Nanobody variants against an IraD/Gp25-like domain-containing protein

Target, an IraD/Gp25-like domain-containing protein (possibly a single domain of it): MSASLYDILYGYFESGIAIEDVSEKEQTVISVMDNIERILNSRAGAIMHLPDYGLPDMSTIFQALPSSAYVLMRAIEQTLLTYEPRLHAININIDEKNNDSMVLAYEMTCYFKEGGLVRYGTYFMPDGKARLKYTRKTHKL

Starting nanobody, numbered sequentially along the chain: QVQLVESGGALVQPGGSLRLSCAASGFTVSNAVMRWYRQAPGKEREWVAGMGINSGIPSYEDSVKGRFTISRDDARNTVYLQMNSLKPEDTAVYYCNVADEDEYWGQGTQVTVSS

The predicted pose of the binder on its target:
């Protein structure tokens, strides 16, 4: 079963798309995307027994750009590989064409243990909020 | 043309060691996510280990952690799987895999752990 148990119980992904409206493989892609978004919107130390769940303070990251973009990339890789068990490797590149003074943009290529890969656009807004998107053309299902 | 050729599979006794090799051509292994899978008779193929591009951080399936080590020799364009403390349940055909725009598999190498 590709969708998380939480997604199945509600009948929807966090994005609002009904589970019965997508293929089983696409359900997995969306479920992973939603979990990543939850993790990246959490801050390390906020969960007492999971002190490395989430990211460092985003205001510090934005104040120290552009060099801090590379620090953030390593933090993203570390927390996601710890807390998203369906992935075994992540390759992150700065998305230069969508990156500007208001948005820090990455392309995140996520490699699934069951095989294949998905590319997620990953965007950090000025308030530190992370948003993810994918397109069907950028993943192998 | 991408090609992956596995080698090093053999018959070994429980507790023994083997090193598998995956010689790659048509791409550079350091620029790709390289993986090892295995398939035991009558079972589905399962992921065993992987190695990322930029970080090179290895990852392992729980049952092989501490016993298996994935590594890379960039000069020889080759990926290795060092398998220690082998158990009968490690018996399988081992496959090298690369995923990029397309996914490619080698032909496999047989590992048999039996007394």
């Amino acid at each position: 079963m590709s969708a998380s148990l939480y997604d199945i119980l509600y009948g929807y992904f966090e994005s609002g798309i009904a589970i019965e409206d997508v293929s089983e493989k696409e359900q997995t892609v969306i479920s992973v995307m939603d979990n990543i978004e939850r993790i990246l919107n959490s801050r390390a130390g906020a969960i007492m027994h999971l002190p490395d769940y989430g990211l460092p303070d985003m205001s510090t990251i934005f104040q120290a750009l552009p060099s801090s973009a590379y620090v953030l990339m390593r933090a993203i890789e570390q927390t996601l590989l710890t807390y998203e068990p369906r992935l075994h490797a992540i390759n992150i590149n700065i998305d230069e064409k969508n990156n500007d003074s208001m948005v820090l943009a990455y392309e995140m290529t996520c490699y699934f243990k069951e095989g294949g890969l998905v590319r997620y656009g990953t965007y950090f807004m000025p308030d530190g909020k992370a948003r993810l998107k994918y397109t069907r053309k950028t993943h192998k299902l | 043309q991408v090609q992956l050729v596995e080698s090093g599979g053999a018959l070994v006794q429980p507790g023994g060691s083997l090193r598998l090799s995956c010689a790659a051509s048509g791409f550079t292994v350091s620029n790709a996510v390289m993986r090892w899978y295995r398939q035991a008779p009558g079972k589905e193929r399962e992921w065993v280990a992987g190695m990322g591009i930029n970080s090179g951080i290895p990852s392992y399936e729980d049952s092989v952690k501490g016993r298996f080590t994935i590594s890379r020799d960039d000069a020889r364009n080759t990926v290795y799987l060092q398998m220690n403390s082998l158990k009968p349940e490690d018996t399988a055909v081992y496959y090298c895999n690369v995923a990029d725009e397309d996914e490619y598999w080698g032909q496999g190498t047989q590992v048999t752990v039996s007394s």

All structures and binding effects described here are computed predictions, not experimental findings.

1. Val33→Ile in CDR1 is paired with Gly50→Gln in CDR2. Val33 rests against the target's Tyr111, and Gly50 grazes the target's His88. The result is a large predicted loss, and the variant cannot be placed reliably on the target. Both changes add bulk, so crowding is plausible, but neither can be singled out. The starting design stays.

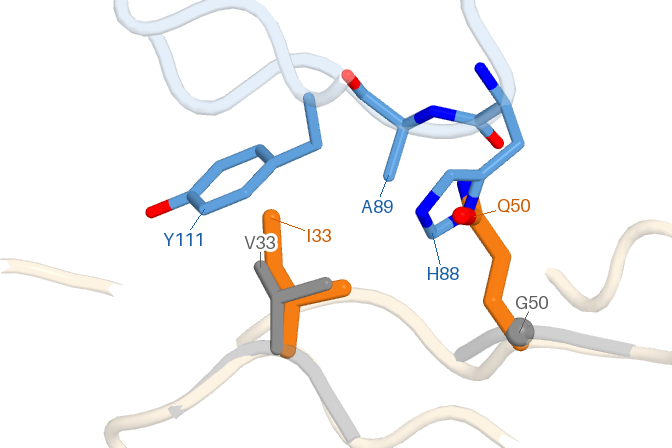
Val33→Ile and Gly50→Gln laid onto the earlier pose, with old side chains gray, new ones orange, and target His88, Ala89 and Tyr111 blue. Only one of the repeated predictions is pictured each time, with dashes for its possible hydrogen bonds; only those that persist from model to model count as bonds in the text.

2. The changes are Gly52→Trp in CDR2 and Glu103→His in CDR3. Gly52 lightly contacts target Ala89, while Glu103 brushes target Gly115 and Gly116. A large predicted loss follows, with no dependable binding geometry. An indole ring may not fit where glycine sat, though losing the carboxylate at 103 could also matter. Neither change is kept.

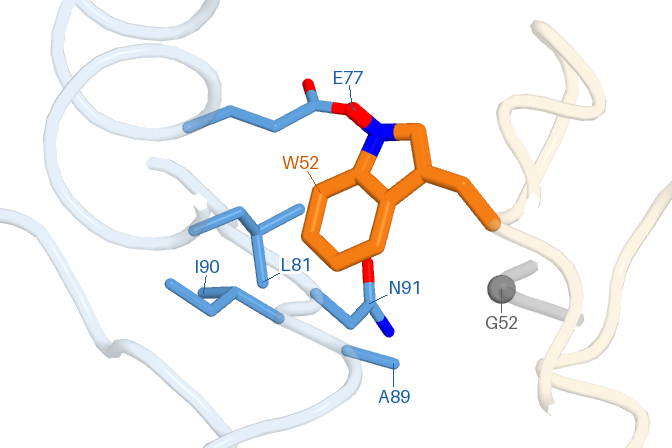
Gly52→Trp with target Glu77, Leu81, Ala89, Ile90 and Asn91.

3. Asp100→Ser alone replaces a CDR3 residue that forms a salt bridge with target Arg119. This gives a predicted gain and becomes the best design so far. Ser100 makes only faint contact with target Leu117, but the binder's Glu103 now settles against target Gly115. Perhaps a small, neutral residue lets this acidic loop sit more comfortably, outweighing the lost charge pair.

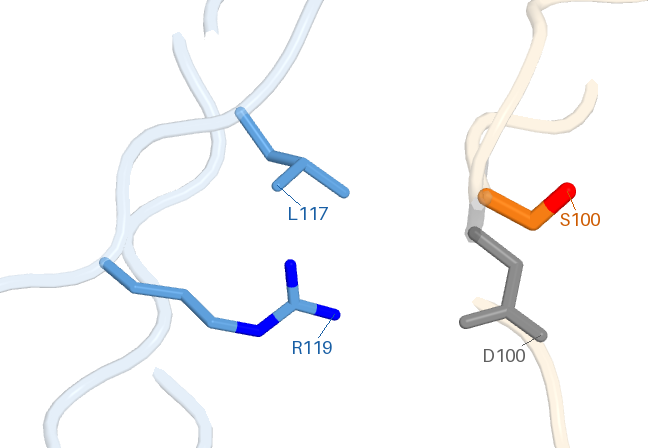
Asp100→Ser with target Leu117 and Arg119.

4. Gly50→Lys comes with Glu103→Leu. Gly50 just reaches target His88; Glu103 lies against target Gly115 and hydrogen-bonds to the backbone of Gly116. The pair brings a large predicted loss and an uncertain placement, and is dropped. Leucine's side chain cannot hydrogen-bond, and lysine puts a long, charged chain where there may be little room. Either could be responsible.

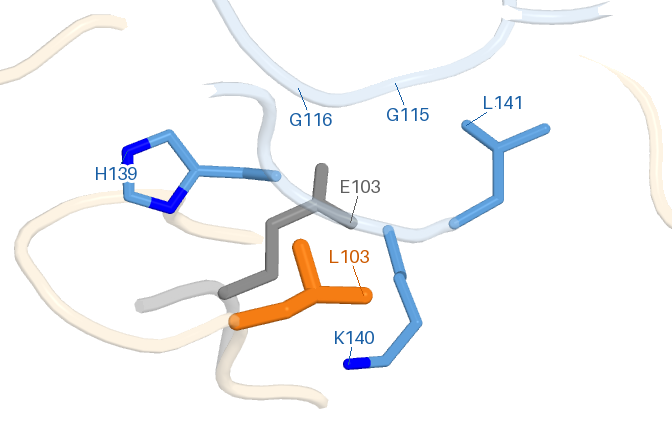
Glu103→Leu laid onto the earlier pose, with target Gly115, Gly116, His139, Lys140 and Leu141.

5. Val33→Tyr and Glu103→Trp introduce aromatic rings. Val33 sits against target Tyr111, and Glu103 against the target's Gly115–Gly116 backbone. The predicted loss is large, and no trustworthy complex emerges. The rings may be too big for contacts made by a compact valine and a flexible glutamate. The Ser100 design remains the best so far.

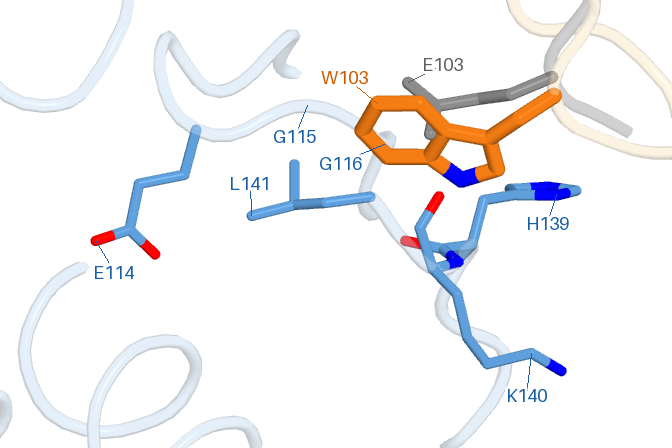
Glu103→Trp laid onto the earlier pose, with target Glu114, Gly115, Gly116, His139, Lys140 and Leu141.

6. Ile53→Gln in CDR2 accompanies Glu101→Tyr in CDR3. Ile53 skims target Asn91 and Tyr111, and Glu101 skims target Arg119 and His139. This variant is set aside with a large predicted loss and no reliable pose. Such light contacts do not explain the size of the effect, although removing a negative charge near Arg119 may contribute.

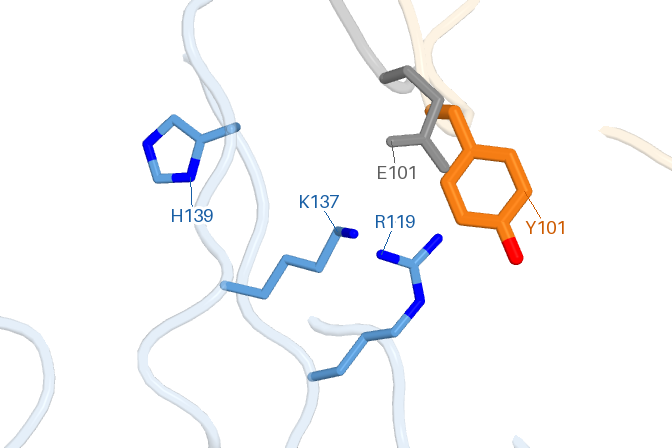
Glu101→Tyr with target Arg119, Lys137 and His139.

7. Ser59→Arg is the only change. In CDR2, Ser59 hydrogen-bonds to the backbone of target His88. The outcome is a large predicted loss, with the nanobody's position left uncertain. In this sequence context, the much longer arginine apparently cannot replace serine's short-range bond. Ser59 stays.

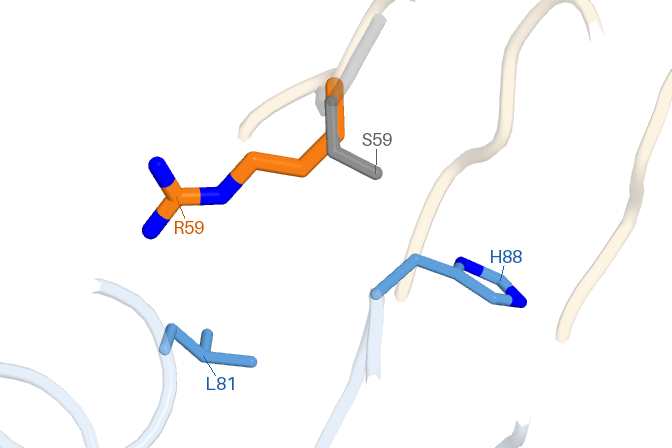
Ser59→Arg with target Leu81 and His88.

8. This variant combines Arg35→Asn, Glu101→Asp and Glu103→Gly. Arg35, in CDR1, lies against target His88 and Gly115 and hydrogen-bonds to His88 and the Gly116 backbone. Glu101 is marginally in touch with target Arg119 and His139, and Glu103 holds the Gly115–Gly116 backbone. There is a predicted loss, and the pose shifts. Asn35 retains only the His88 bond, and Gly103 has no lasting contact. Asp101 forms a salt bridge with target Arg119 and bonds through its backbone to Lys140, which seemingly cannot offset a looser hold on the target's glycines. The changes are discarded.

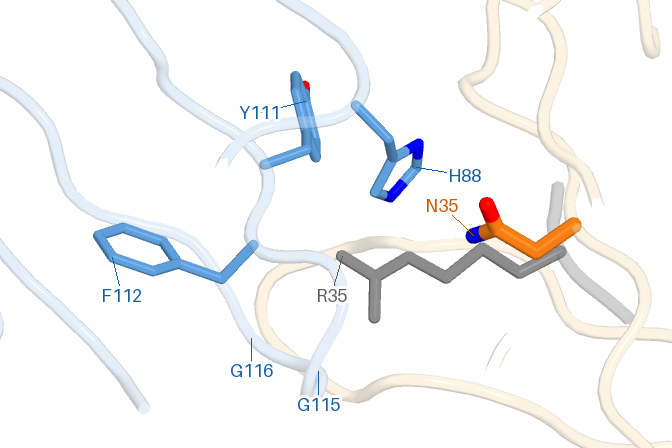
Arg35→Asn with target His88, Tyr111, Phe112, Gly115 and Gly116.

9. Gly50→Asp, Ser59→Asn and Ser100→Tyr are made together. Gly50 borders target His88, Ser59 bonds to that residue's backbone, and Ser100 grazes target Leu117. They produce a large predicted loss without a credible docking arrangement. Every side chain grows, two of them beside His88, so crowding is a reasonable guess. None is carried forward.

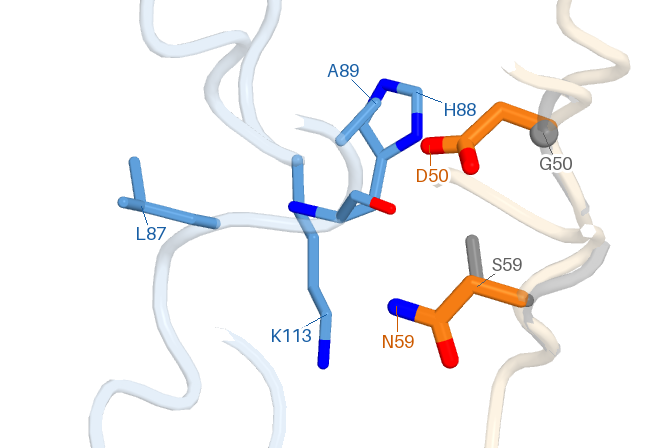
Ser59→Asn and Gly50→Asp laid onto the earlier pose, with target Leu87, His88, Ala89 and Lys113.

10. Next are Arg35→Tyr, Gly50→Gln and Ser100→Arg. Arg35 spans target His88, Gly115 and Gly116, while Gly50 and Ser100 lightly touch target His88 and Leu117, respectively. A large predicted loss leaves the best design so far unchanged, and the variant's pose is unresolved. Tyrosine is unlikely to reproduce arginine's hydrogen bonds, and Arg100 could repel target Arg119. Gln50, shared with variant 1, is also suspect.

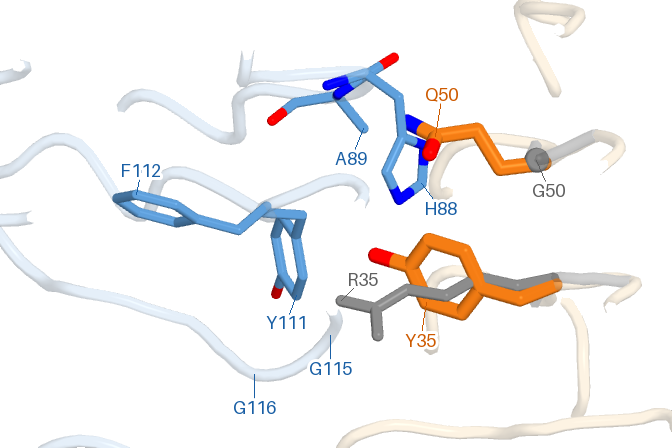
Arg35→Tyr and Gly50→Gln laid onto the earlier pose, with target His88, Ala89, Tyr111, Phe112, Gly115 and Gly116.

11. Arg35→Ser is paired with Ile57→Lys in CDR2. Arg35 links target His88 to the Gly115–Gly116 backbone, whereas Ile57 has no persistent target contact. The pair yields a predicted gain and is now the best design so far. Ser35 only brushes His88, Lys57 makes no stable contact either, and Glu103 stops resting on Gly115. Elsewhere, the binder's Val33 meets target Ala89, Ile53 closes against target Asn91, and framework Tyr37 bonds to the backbone of target Phe112. The smaller residue at 35 may let the surfaces settle differently, or lysine may suit an exposed site better than isoleucine; the two effects cannot be separated.

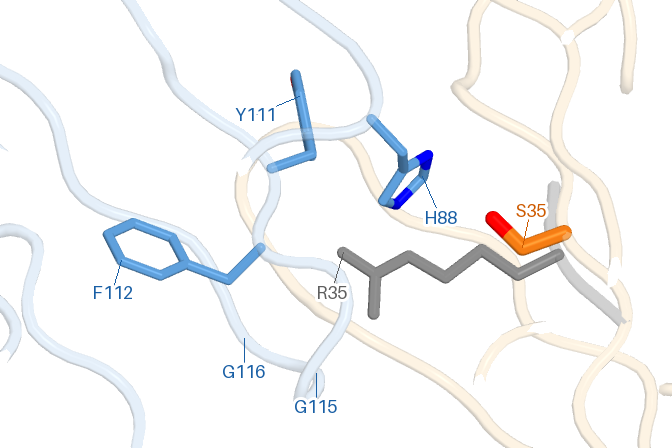
Arg35→Ser with target His88, Tyr111, Phe112, Gly115 and Gly116.

12. Gly50→Ile goes with Asp102→Glu in CDR3. Gly50 is at the edge of target His88, and Asp102 forms a salt bridge with target Lys140. The predicted loss is large, no convincing pose is found, and both are dropped. Polar, charged and now hydrophobic residues at 50 have all accompanied this result, suggesting a lack of space, although none was tested alone.

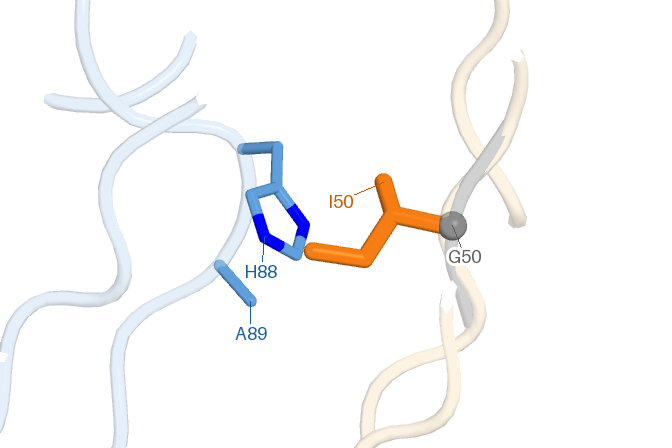
Gly50→Ile laid onto the earlier pose, with target His88 and Ala89.

13. The changes are Ser35→Arg, Pro58→Ala in CDR2 and Ser100→Asn. Ser35 grazes target His88, Pro58 has no regular target contact, and Ser100 now bonds through its backbone to target Tyr111. Together they give a predicted loss and are not kept. Arg35 regains His88 and Gly115 and bonds to the target's Phe112 and Gly116 backbones. Ala58 stays clear of the target, and Asn100's backbone bonds to target Arg119 instead. The binder's Tyr37 switches from Phe112 to Gly115, Ala99 reaches target Leu117, and Val33 leaves target Ala89. The contacts give no clear explanation; losing proline's rigidity or enlarging residue 100 may be the cost.

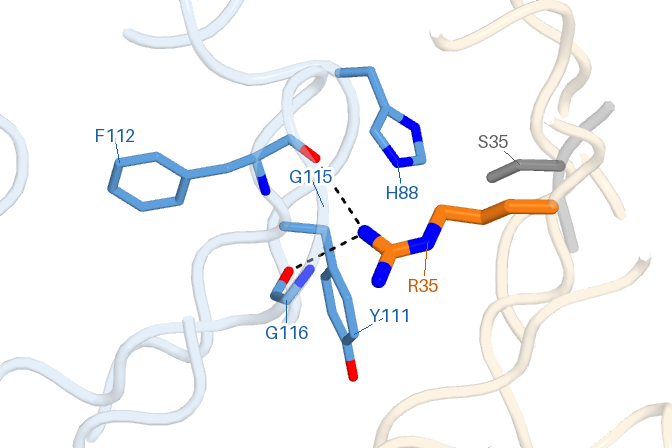
Ser35→Arg with target His88, Tyr111, Phe112, Gly115 and Gly116.

14. Asp102→Glu and Glu103→Asp swap neighboring acids. Asp102 pairs with target Lys140, and Glu103 bonds to the backbone of target Gly116. Although the charge is unchanged, a predicted loss results. Asp103 keeps the Gly116 bond and leans on target Gly115, but Glu102 has no sustained contact. The binder's Tyr37, Ile53 and Ser100 also lose their links to target Phe112, Asn91 and Tyr111, respectively. Side-chain length probably matters for the Lys140 salt bridge. The earlier order of acids stays.

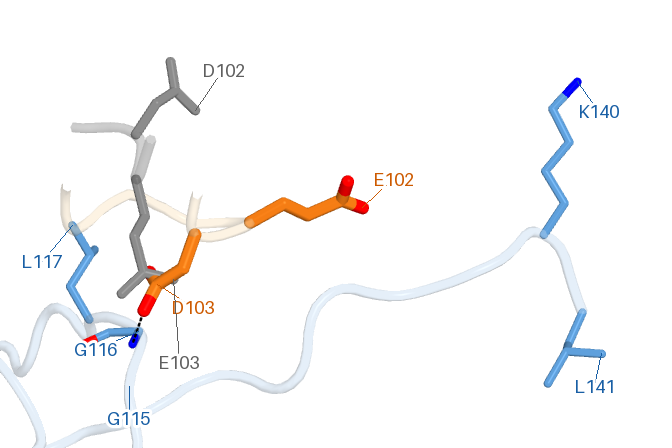
Glu103→Asp and Asp102→Glu with target Gly115, Gly116, Leu117, Lys140 and Leu141.

15. Ser100→Met alone changes the residue whose backbone bonds to target Tyr111. It brings a predicted loss, so serine is retained. That bond disappears and Met100 merely skims target Leu117, though the binder's Tyr37 and Glu103 pick up contacts with target Gly115. The longer hydrophobic chain seems to find no pocket and may nudge the loop out of position.

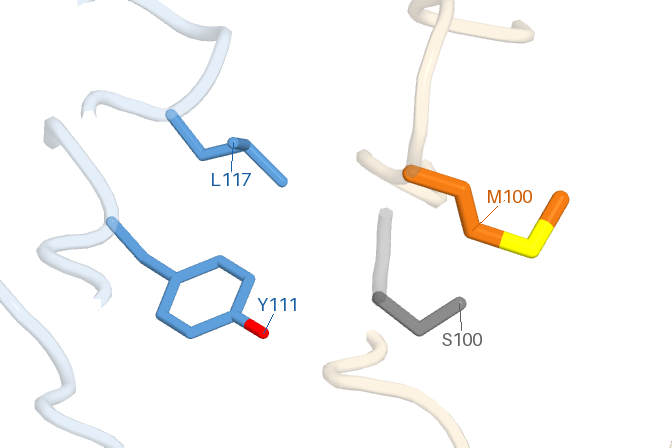
Ser100→Met with target Tyr111 and Leu117.

16. Ala99→Val and Ser100→Thr alter adjacent CDR3 residues. Ala99 rests on target Tyr111, to which the Ser100 backbone also bonds. The variant shows a large predicted loss and is discarded. Val99 contacts both Tyr111 and target Leu117, and Ser59 regains its bond to the backbone of target His88, but Thr100 loses the Tyr111 bond and only grazes Leu117. These contacts hardly account for so large an effect. Consecutive beta-branched residues may strain the loop.

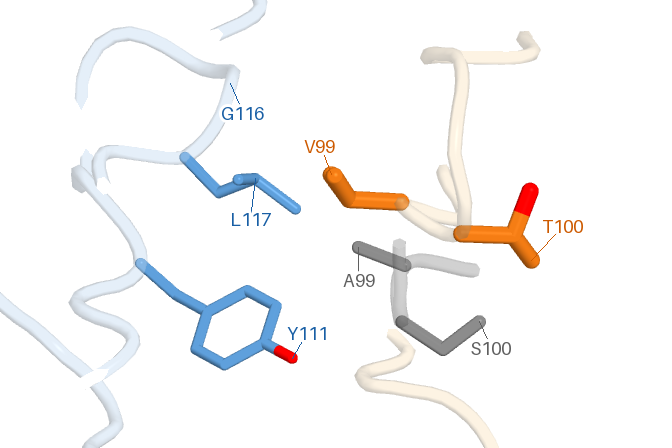
Ala99→Val and Ser100→Thr with target Tyr111, Gly116 and Leu117.

17. Ser35→Ala, Gly50→Leu and Glu103→Tyr are combined. Ser35 and Gly50 both lightly contact target His88, and Glu103 bonds to the backbone of target Gly116. The outcome is a large predicted loss with no well-defined complex. Bulk at 50 and a ring at 103 both echo earlier losses and seem likelier causes than the small change at 35. The design from variant 11 remains the best so far.

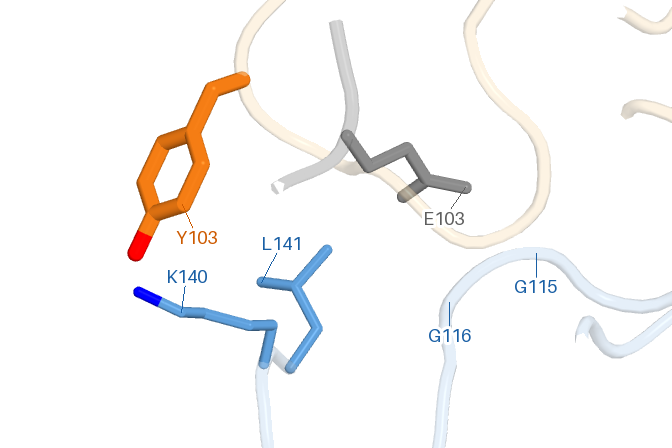
Glu103→Tyr laid onto the earlier pose, with target Gly115, Gly116, Lys140 and Leu141.

18. Ser35→Arg, Ser59→Arg and Ala99→Gln are introduced together. Both serines now only brush target His88, and Ala99 lies against target Tyr111. A predicted gain makes this the best design so far. Arg35 lies against His88 and Gly115 and hydrogen-bonds to His88 and the target's Phe112 and Gly116 backbones. Arg59 stretches along target Leu81 and His88, while Gln99 bonds to the Gly116 backbone and rests against Gly116 and Leu117. The binder's Tyr37 trades its Phe112 bond for one to Gly115 and meets target Glu114, and Glu101 forms a salt bridge with target Arg119. The Val33 contact with target Ala89 and the Ile53 contact with target Asn91 are lost. This sequence differs from variant 7 only by Lys57 and Gln99, so one or both evidently make Arg59 acceptable, perhaps through Gln99 anchoring CDR3.

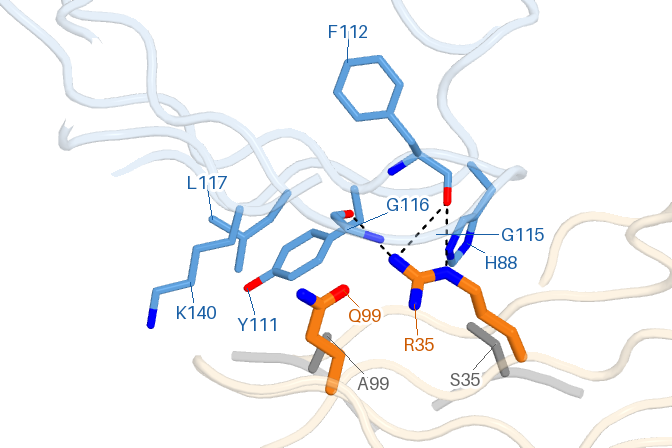
Ser35→Arg and Ala99→Gln with target His88, Tyr111, Phe112, Gly115, Gly116, Leu117 and Lys140.

Variant 18 is the best design overall, with a large predicted gain over the start and a confidently modelled interface. It carries Ile57→Lys, Ser59→Arg, Ala99→Gln and Asp100→Ser, with position 35 back at its original arginine.

Final sequence: QVQLVESGGALVQPGGSLRLSCAASGFTVSNAVMRWYRQAPGKEREWVAGMGINSGKPRYEDSVKGRFTISRDDARNTVYLQMNSLKPEDTAVYYCNVQSEDEYWGQGTQVTVSS

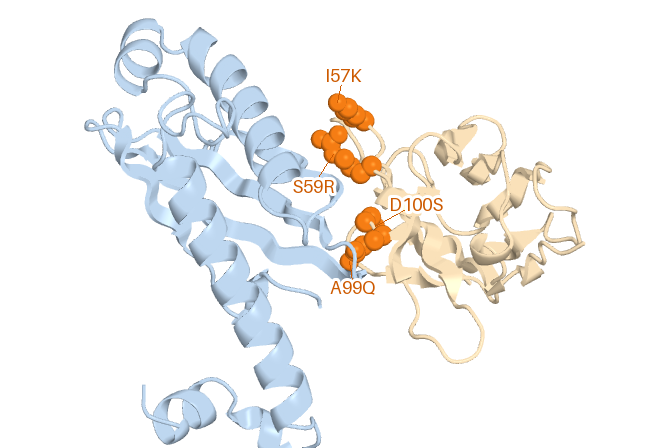
The whole final complex, with the target pale blue, the binder pale orange and side chains that differ from the start shown as orange spheres.

The predictions favor a binder that surrounds target His88 and hydrogen-bonds to the target backbone from Phe112 to Gly116. The binder's Arg35 bridges both sites, although serine there is also compatible with a predicted gain. Framework Trp47 supplies an aromatic face for target His88 and Lys113, and compact Val33 meets target Tyr111. The binder's Tyr37, Gln99 and Glu103 provide polar groups that reach the target backbone. Arg59 adds a long chain over target Leu81 and His88, but is favored only in the context containing Lys57 and Gln99.

For the target's basic Arg119 and Lys140, the predictions favor acids at binder positions 101 and 102, with the shorter aspartate at 102. Position 100 does best as a small, neutral serine, even at the price of a salt bridge. They argue against replacing Gly50 or Gly52, putting bulky rings or hydrophobic chains at 103, and placing beta-branched residues at both 99 and 100. These cautions come from combined changes, so the share of each position remains uncertain.